Tuning a minibinder against a CheX-like domain

The target is a chemotaxis phosphatase CheX-like domain-containing protein from Eubacteriales.

Target sequence: MEMDMVSKAFEQAFVSVSQKLLGLQLQRRKQDNGIFLQQPVRQIMICTSGYLRMEIICDMPESMVLQIVSKMYGGGLPPDEQIPLYIKEYINIVCGHGVSSLNNTLKKVSRLSVPFYQSEIRHEDVMKEQMDVIFDTEIGTMQVELHYSGVE

Starting binder sequence: MSVSDEDIKEFEDIAIAVKDGTFDVNDRDVLEELLEVVEEIEEEVDDDDEEIEEIELVKRMAKFRLKVA

Modelled complex:
């Protein structure tokens, strides 16, 4: 499996969806050691199943989560209990585009799980490879961890 | 015009899916039809009904998908 192909598909999905949905410009950072995300950091995880078996973990400063959700909400913030629903939906849409792109390229079918936020996250498989994609934006820096365990 | 029982059931199923993260409708025509149904339901609901918040949530989630469809 070419992780460069996989990381490219998700990079393009993050960039495209963020621009269309939020007007937010994401710039993929060159490989760099010592990435630091402003604390506190929030995590959203989504998995693929079928042909590709992956865990995709998005690490965002809380300040970025709130700004993304505010853009989706049209300014201000929804009730606190709804914030996870909005950020999950953002990740769901992005990763749906990424998986759809990979399905077309690989001519094989992979599907997404539901997204998990913070304490909902559970790791069930041992992952064999990891690639990180780092985005710098006007509202902060975020990391996407691509964990890969195999193909079917 | 009145909203059918089938429309109300469809809305309720979608609202559950949105809240539990299983909402996965991506077809532009289907999303546009969903919004029409939700707007018809909205017209029949009192302004102070608790369903208003749920209606707004579903409308927003459908509109997000339309922006990228």
């Amino acid at each position: 499996m070419e992780m460069d192909m996989v990381s490219k598909a998700f990079e393009q999905a993050f960039v495209s969806v963020s621009q269309k949905l939020l007007g937010l410009q994401l710039q993929r950072r060159k490989q760099d050691n010592g990435i630091f995300l402003q604390q506190p950091v929030r995590q959203i995880m989504i998995c693929t199943s079928g042909y590709l078996r992956m865990e995709i973990i998005c690490d965002m400063p809380e300040s970025m989560v709130l700004q993304i959700v505010s853009k989706m909400y049209g300014g201000g913030l929804p009730p606190d209990e709804q914030i996870p629903l909005y950020i999950k939906e953002y990740i769901n849409i992005v990763c749906g585009h990424g998986v759809s792109s990979l399905n077309n390229t690989l001519k094989k079918v992979s599907r997404l799980s539901v997204p998990f936020y913070q304490s909902e996250i559970r790791h069930e498989d041992v992952m064999k490879e990891q690639m990180d994609v780092i985005f710098d934006t006007e509202i902060g820096t975020m990391q996407v961890e691509l964990h890969y365990s195999g193909v079917e | 015009m009145s909203v059918s029982d089938e429309d109300i059931k469809e809305f309720e199923d979608i609202a559950i899916a949105v809240k539990d993260g299983t909402f996965d409708v991506n077809d532009r025509d289907v999303l546009e039809e969903l919004l029409e149904v939700v707007e018809e339901i909205e017209e029949e609901v009192d302004d102070d009904d608790e369903e208003i918040e749920e209606i707004e949530l579903v409308k927003r989630m459908a509109k997000f998908r339309l922006k990228v469809a």

Every structure and outcome here is a computer prediction, with no laboratory measurement behind it.

In our computational screen, R65Q+V68F is predicted to weaken binding. Both positions lie in the binder's third helix. R65 forms a salt bridge with target E89 and leans on I93, whereas glutamine keeps only a hydrogen bond to E89. F68 adds target K20, L21 and I93 to the V17 and H97 that valine touches, but binder K67 loses target L21. The lost charge pair or the bulky ring could be responsible, and the starting design stays.

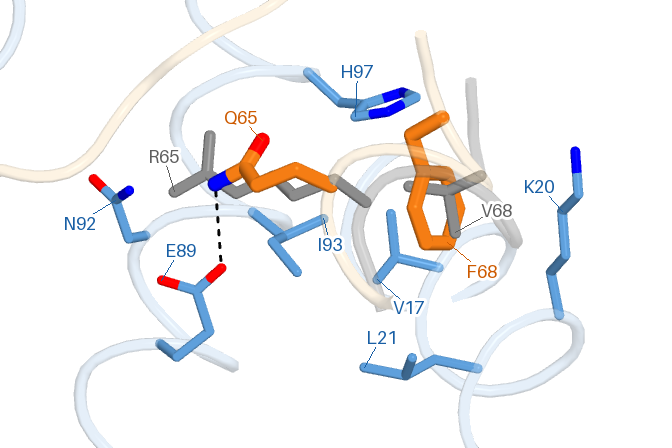
R65Q+V68F near target V17, K20, L21, E89, I93 and H97, with old side chains gray, new ones orange and target residues blue. These views use one predicted model apiece and draw its polar contacts as dashes; a bond that most other predictions lack is treated as absent in the text.

Next is V18F+V68Q, and the predicted verdict is a large loss. V18, in the binder's first helix, only grazes target L85, while V68 rests against target V17 and H97. The variant cannot be placed reliably on the target, so its contacts are unknown. A polar amide may suit valine's site poorly, or the ring at 18 may disturb the binder's fold.

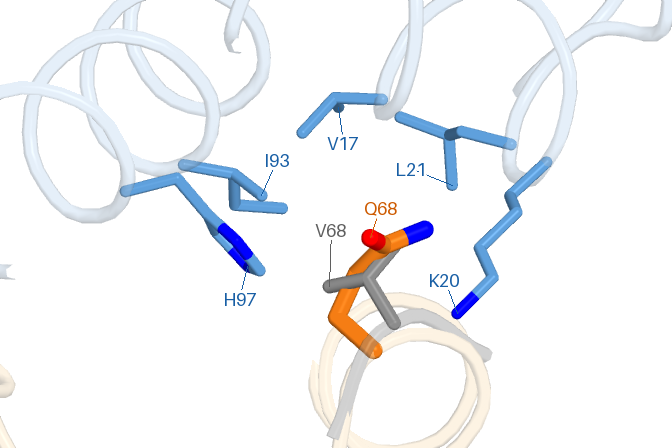
V68Q with target V17, K20, L21, I93 and H97.

With L57F, predicted binding goes down. In the third helix, leucine lies against target Y86. Phenylalanine touches both Y86 and L85, but binder M61 loses its own contact with L85. The ring seems to take a neighbor's place, suggesting that room here is limited.

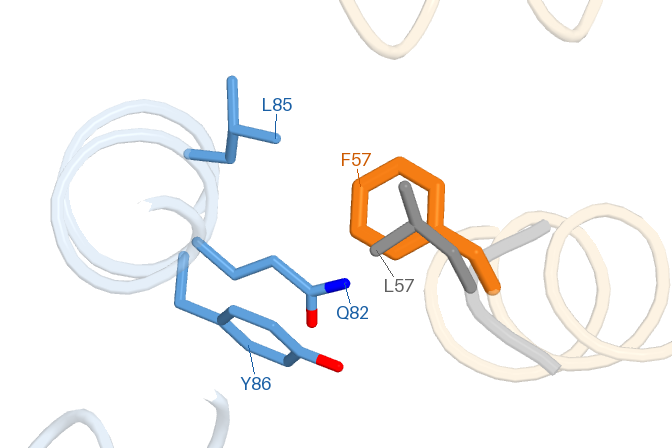
L57F with target Q82, L85 and Y86.

The R60L variant probably binds the target worse, according to the prediction. Arginine extends from the third helix along two target tyrosines, Y73 and Y86, and the shorter leucine reaches only Y86. Giving up Y73 with nothing in return is a plausible cause.

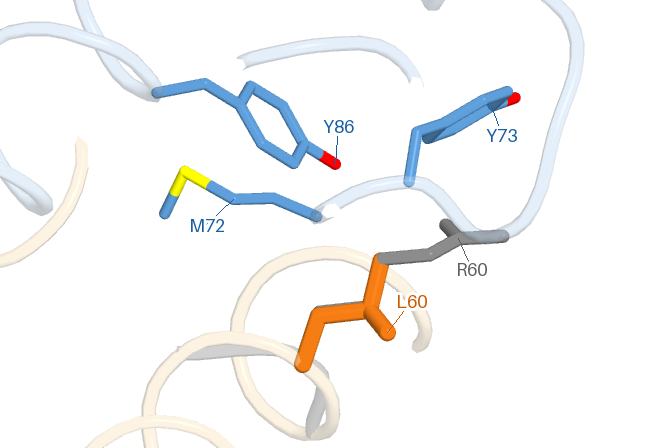
R60L with target M72, Y73 and Y86.

K19D+V68I is expected to bind less tightly than the best design so far, still the starting one. Position 19, in the first helix, only brushes target L85 with either side chain. I68 keeps target H97 and trades V17 for K20 and I93, while binder R60 gains a hydrogen bond to the backbone of target Y73. These contacts do not clearly explain the loss, which could also come from the charge reversal at 19.

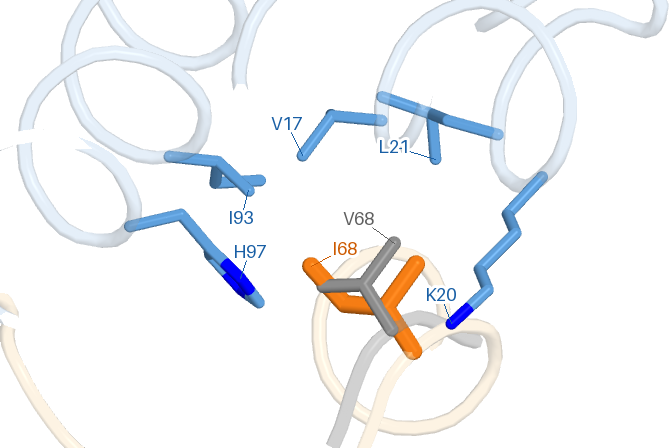
V68I with target V17, K20, L21, I93 and H97.

Under R60Y+F64W, the modelled interface becomes much weaker. Y60 hydrogen-bonds to the backbone of target Y73 but leaves Y86. Tryptophan, one helical turn along, keeps phenylalanine's contacts with target L21, M72 and Y86, adding E89 and a hydrogen bond to the M72 backbone. However, binder M61 loses target L85, and binder E53 comes near the like charge of target E81. Two large rings may shift the helix at a cost the new bonds cannot repay.

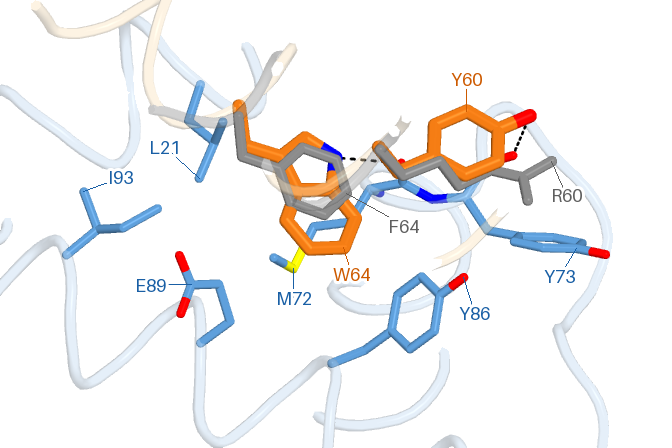
R60Y+F64W with target L21, M72, Y73, Y86, E89 and I93.

The screen predicts that L57I strengthens binding. The side chain's contact moves from target Y86 to L85. Phenylalanine also reached L85, so that contact alone is not the explanation. Isoleucine, which branches closer to the backbone, plausibly fits there without displacing binder M61. This variant becomes the best design so far.

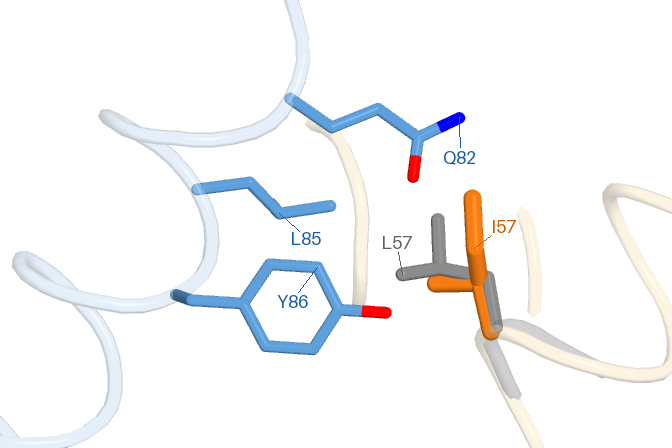
L57I with target Q82, L85 and Y86.

For I52Y, the predicted verdict is neutral. Although position 52 belongs to the third helix, neither isoleucine nor tyrosine makes lasting contact with the target, so the ring has little to work with. The binder keeps I52.

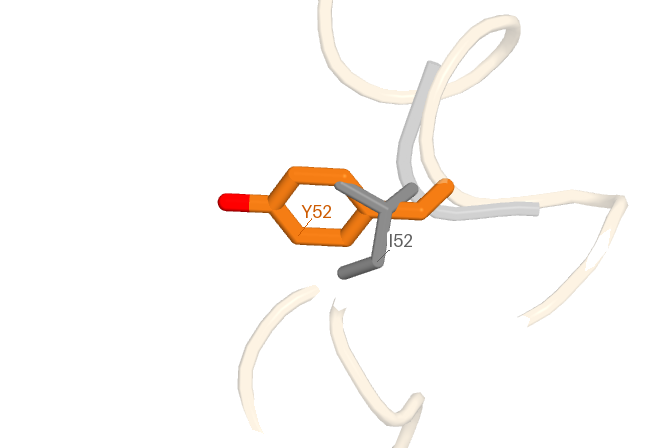
I52Y, with no target residue near enough to be drawn.

With I57L+R60I, predicted binding falls sharply. The restored leucine has only a glancing contact with target L85, and I60 keeps target Y86 but loses Y73. Binder E53 also loses a hydrogen bond to target Q82, and binder R65 leaves target I93. This fits the earlier results, since the variant undoes a favorable substitution and again puts a short, nonpolar side chain at 60.

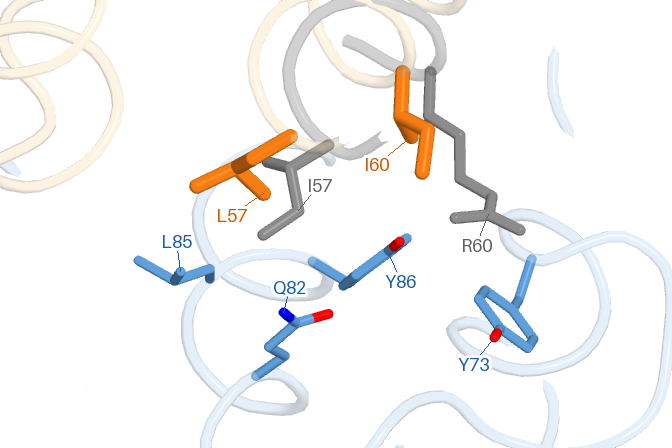
I57L+R60I with target Y73, Q82, L85 and Y86.

The I57N+K67E variant probably binds far worse, going by the prediction. N57 swaps the nonpolar contact with target L85 for hydrogen bonds to Q82 and Y86, and binder R60 also bonds to Y86. Near the end of the third helix, K67 lies against target L21, whereas glutamate only skims K20 and L21. The new polar bonds apparently cannot replace the packing lost at these two positions.

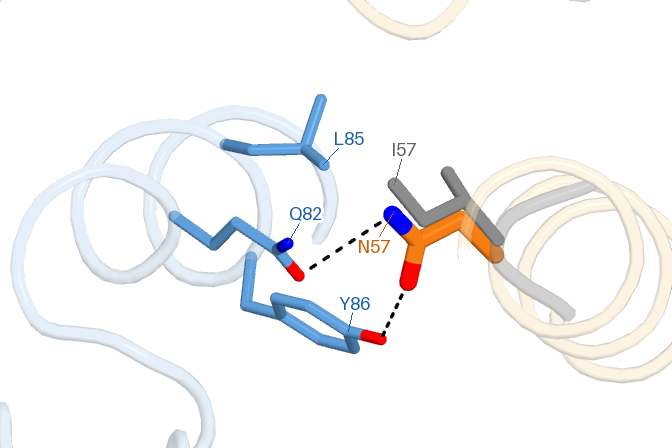
I57N with target Q82, L85 and Y86.

D20Q+R60N is expected to bind more tightly than the best design so far. Position 20, in the first helix, stays at the fringe of target V114 while shedding its negative charge. N60 keeps the contact with target Y86 and adds a hydrogen bond to it. Like leucine, it gives up target Y73, but here binder E56 takes over, lying against that ring and hydrogen-bonding to it. Having a polar partner for each tyrosine may explain the gain, although D20Q could contribute. Both substitutions are carried forward.

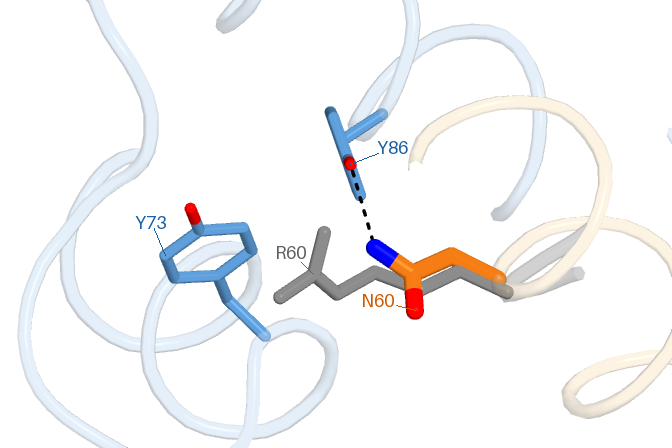
R60N with target Y73 and Y86.

Under I57Q+R65A, the interface is predicted to become much weaker. I57 now sits against target Q82 and L85, while R65 supplies the salt bridge to target E89 and the contact with I93. No dependable bound arrangement emerges for the variant. Making the first site polar and cutting the second back to a methyl group may remove two supports at once.

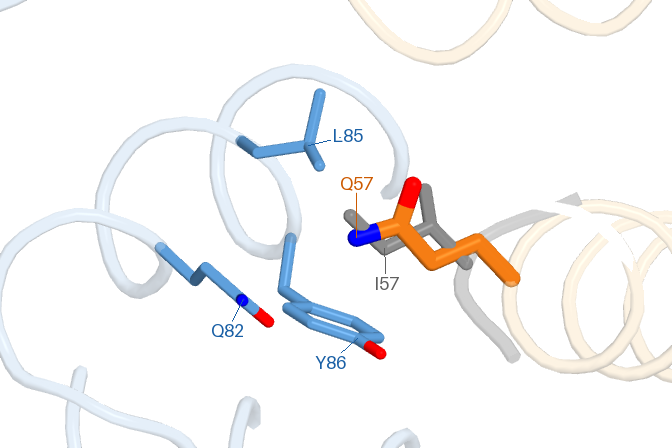
I57Q with target Q82, L85 and Y86.

In the screen, G21K+E56K is predicted to weaken binding greatly. G21, in a binder loop, makes a backbone hydrogen bond to target N92. Lysine instead touches target L85, K88 and V114, bringing its positive charge close to that of K88. K56 loses glutamate's hydrogen bond to target Y73 and only grazes the two tyrosines, while binder M61 loses Y86. Repulsion and the missing bonds are both plausible causes.

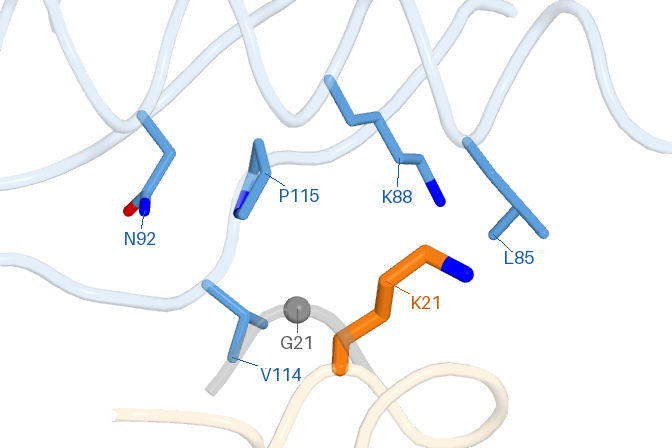
G21K with target L85, K88, N92, V114 and P115.

For E56P+N60D, the computed verdict is a loss. Aspartate preserves asparagine's hydrogen bond and packing with target Y86, but proline abandons target Y73, and binder E53 no longer bonds to target Q82. Proline also lacks the backbone hydrogen that a helix normally uses. The contacts point toward position 56, though the added charge at 60 may matter too.

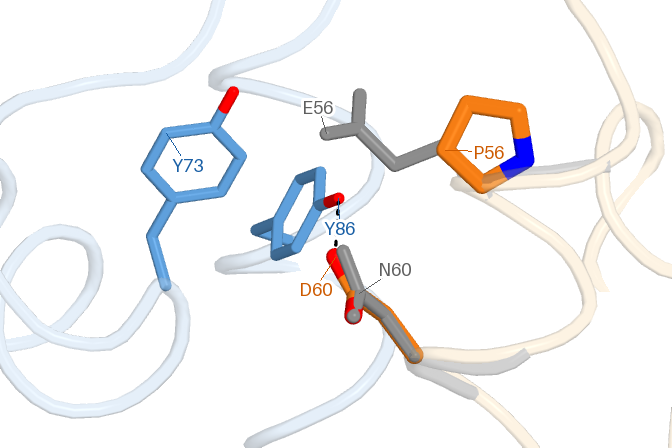
E56P+N60D with target Y73 and Y86.

With N60D+K67G, predicted binding drops steeply. The variant has no trustworthy placement on the target, so its contacts cannot be read. Aspartate could still reach target Y86 in the previous variant, which casts some suspicion on glycine: it removes the side chain that meets target L21 and tends to loosen helices. Neither substitution is tested alone, however.

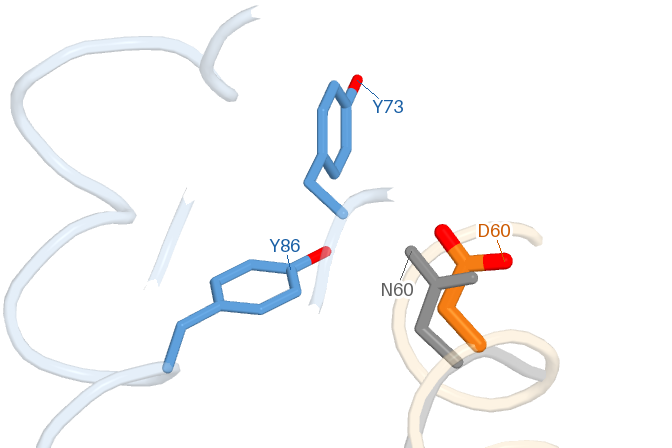
N60D with target Y73 and Y86, the variant overlaid on the earlier design's pose.

By the prediction, the K19Q+M61F variant probably binds better. Position 19 remains marginal to target L85. In the third helix, F61 touches the same target residues as methionine, L85, Y86 and E89, while binder I57 gains Y86 and binder E53 loses its bond to target Q82. A rigid aromatic ring may fill this site more snugly than a flexible chain, though the lost charge at 19 could also help. This pair joins the best design so far.

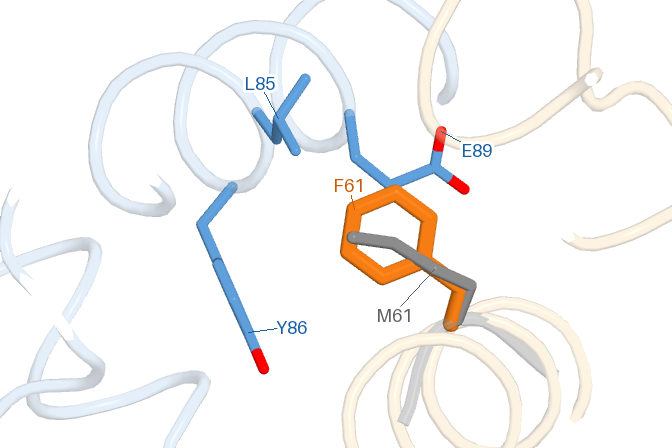
M61F with target L85, Y86 and E89.

N60P+K67I is expected to bind far less tightly than the best design so far. N60 hydrogen-bonds to target Y86 and K67 rests on target L21, and with both replaced no convincing complex is found. Proline cannot make that bond and may kink the main binding helix, which would make it hard to judge isoleucine at 67 from this variant.

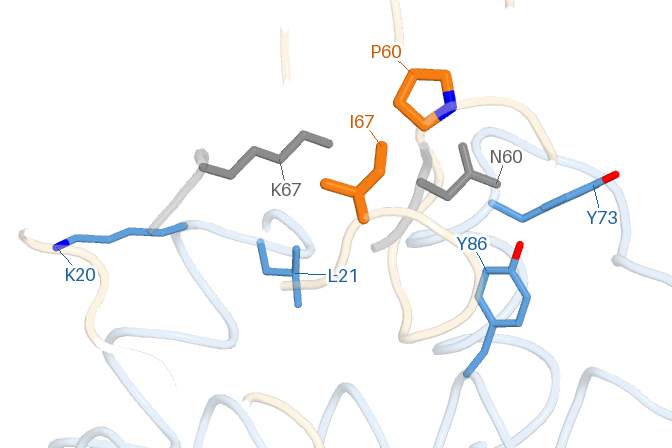
N60P+K67I with target K20, L21, Y73 and Y86, the variant superposed on the earlier design's pose.

Under Q19I+F61M, the modelled interface becomes weaker. I19 is as peripheral to target L85 as glutamine. Methionine still meets target L85, Y86 and E89, but binder I57 loses the Y86 contact that arrived with F61. This reversal supports a preference for phenylalanine at 61, although position 19 changes in both comparisons.

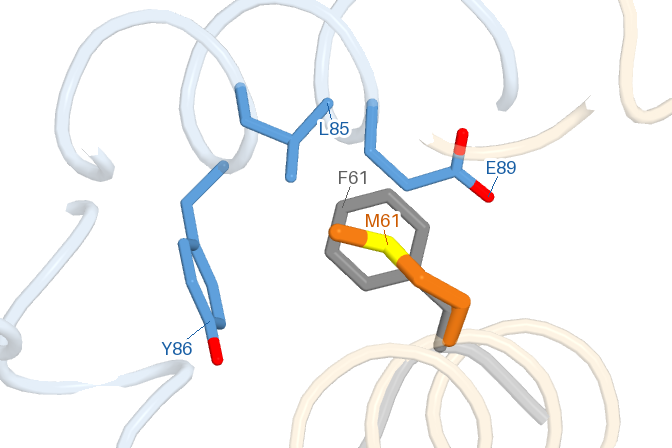
F61M with target L85, Y86 and E89.

The screen predicts that F64L+A69V leaves binding about unchanged. Leucine retains target L21 and M72 but gives up Y86, against which binder N60 now settles. Position 69, at the binder's tip, has no persistent target contact either way. An aromatic ring at 64 therefore seems dispensable when neighbors cover Y86. The pair is not adopted.

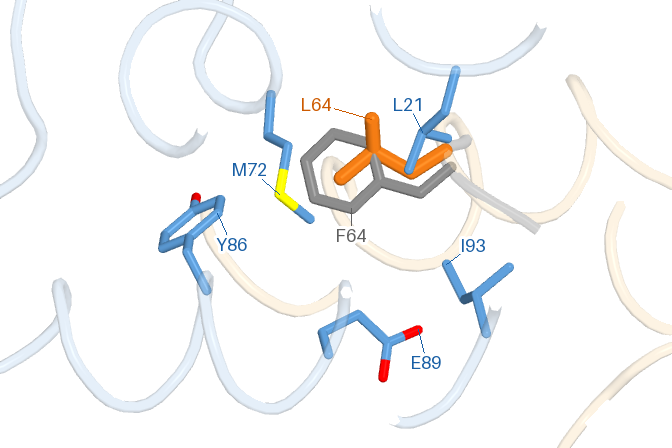
F64L with target L21, M72, Y86, E89 and I93.

The best design overall carries K19Q+D20Q+L57I+R60N+M61F. Its interface is modelled with confidence, and it is predicted to bind far better than the starting design.

Final binder sequence: MSVSDEDIKEFEDIAIAVQQGTFDVNDRDVLEELLEVVEEIEEEVDDDDEEIEEIEIVKNFAKFRLKVA

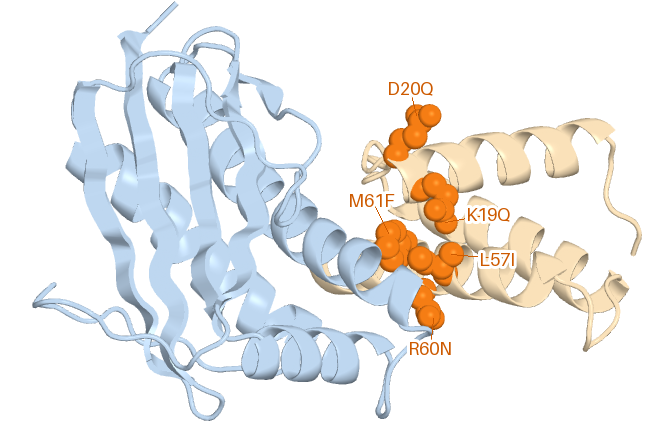
The whole final complex, with the target pale blue, the binder pale orange and side chains that differ from the start as orange spheres.

For this target, the predictions favor a binder whose third helix lays closely fitting nonpolar side chains across target L85, Y86, L21 and M72. Binder position 57 does best with isoleucine, and 61 appears to prefer phenylalanine. Position 64 accepts phenylalanine or leucine, and 68 is best left as valine beside target H97.

Around that core, the favored design pairs binder E56 with target Y73 and binder N60 with target Y86 through hydrogen bonds. It keeps R65 for the salt bridge to target E89, K67 against target L21, and G21 for its backbone bond to target N92. Most of these preferences come from paired substitutions, so they are less certain than the one for I57.

The predictions argue against extra bulk or polar groups at 57, short nonpolar side chains at 60, proline or glycine within the binding helix, and positive charge near target K88. They also caution against choosing a residue merely because it touches more of the target, since larger side chains here often gain contacts while a neighbor loses one.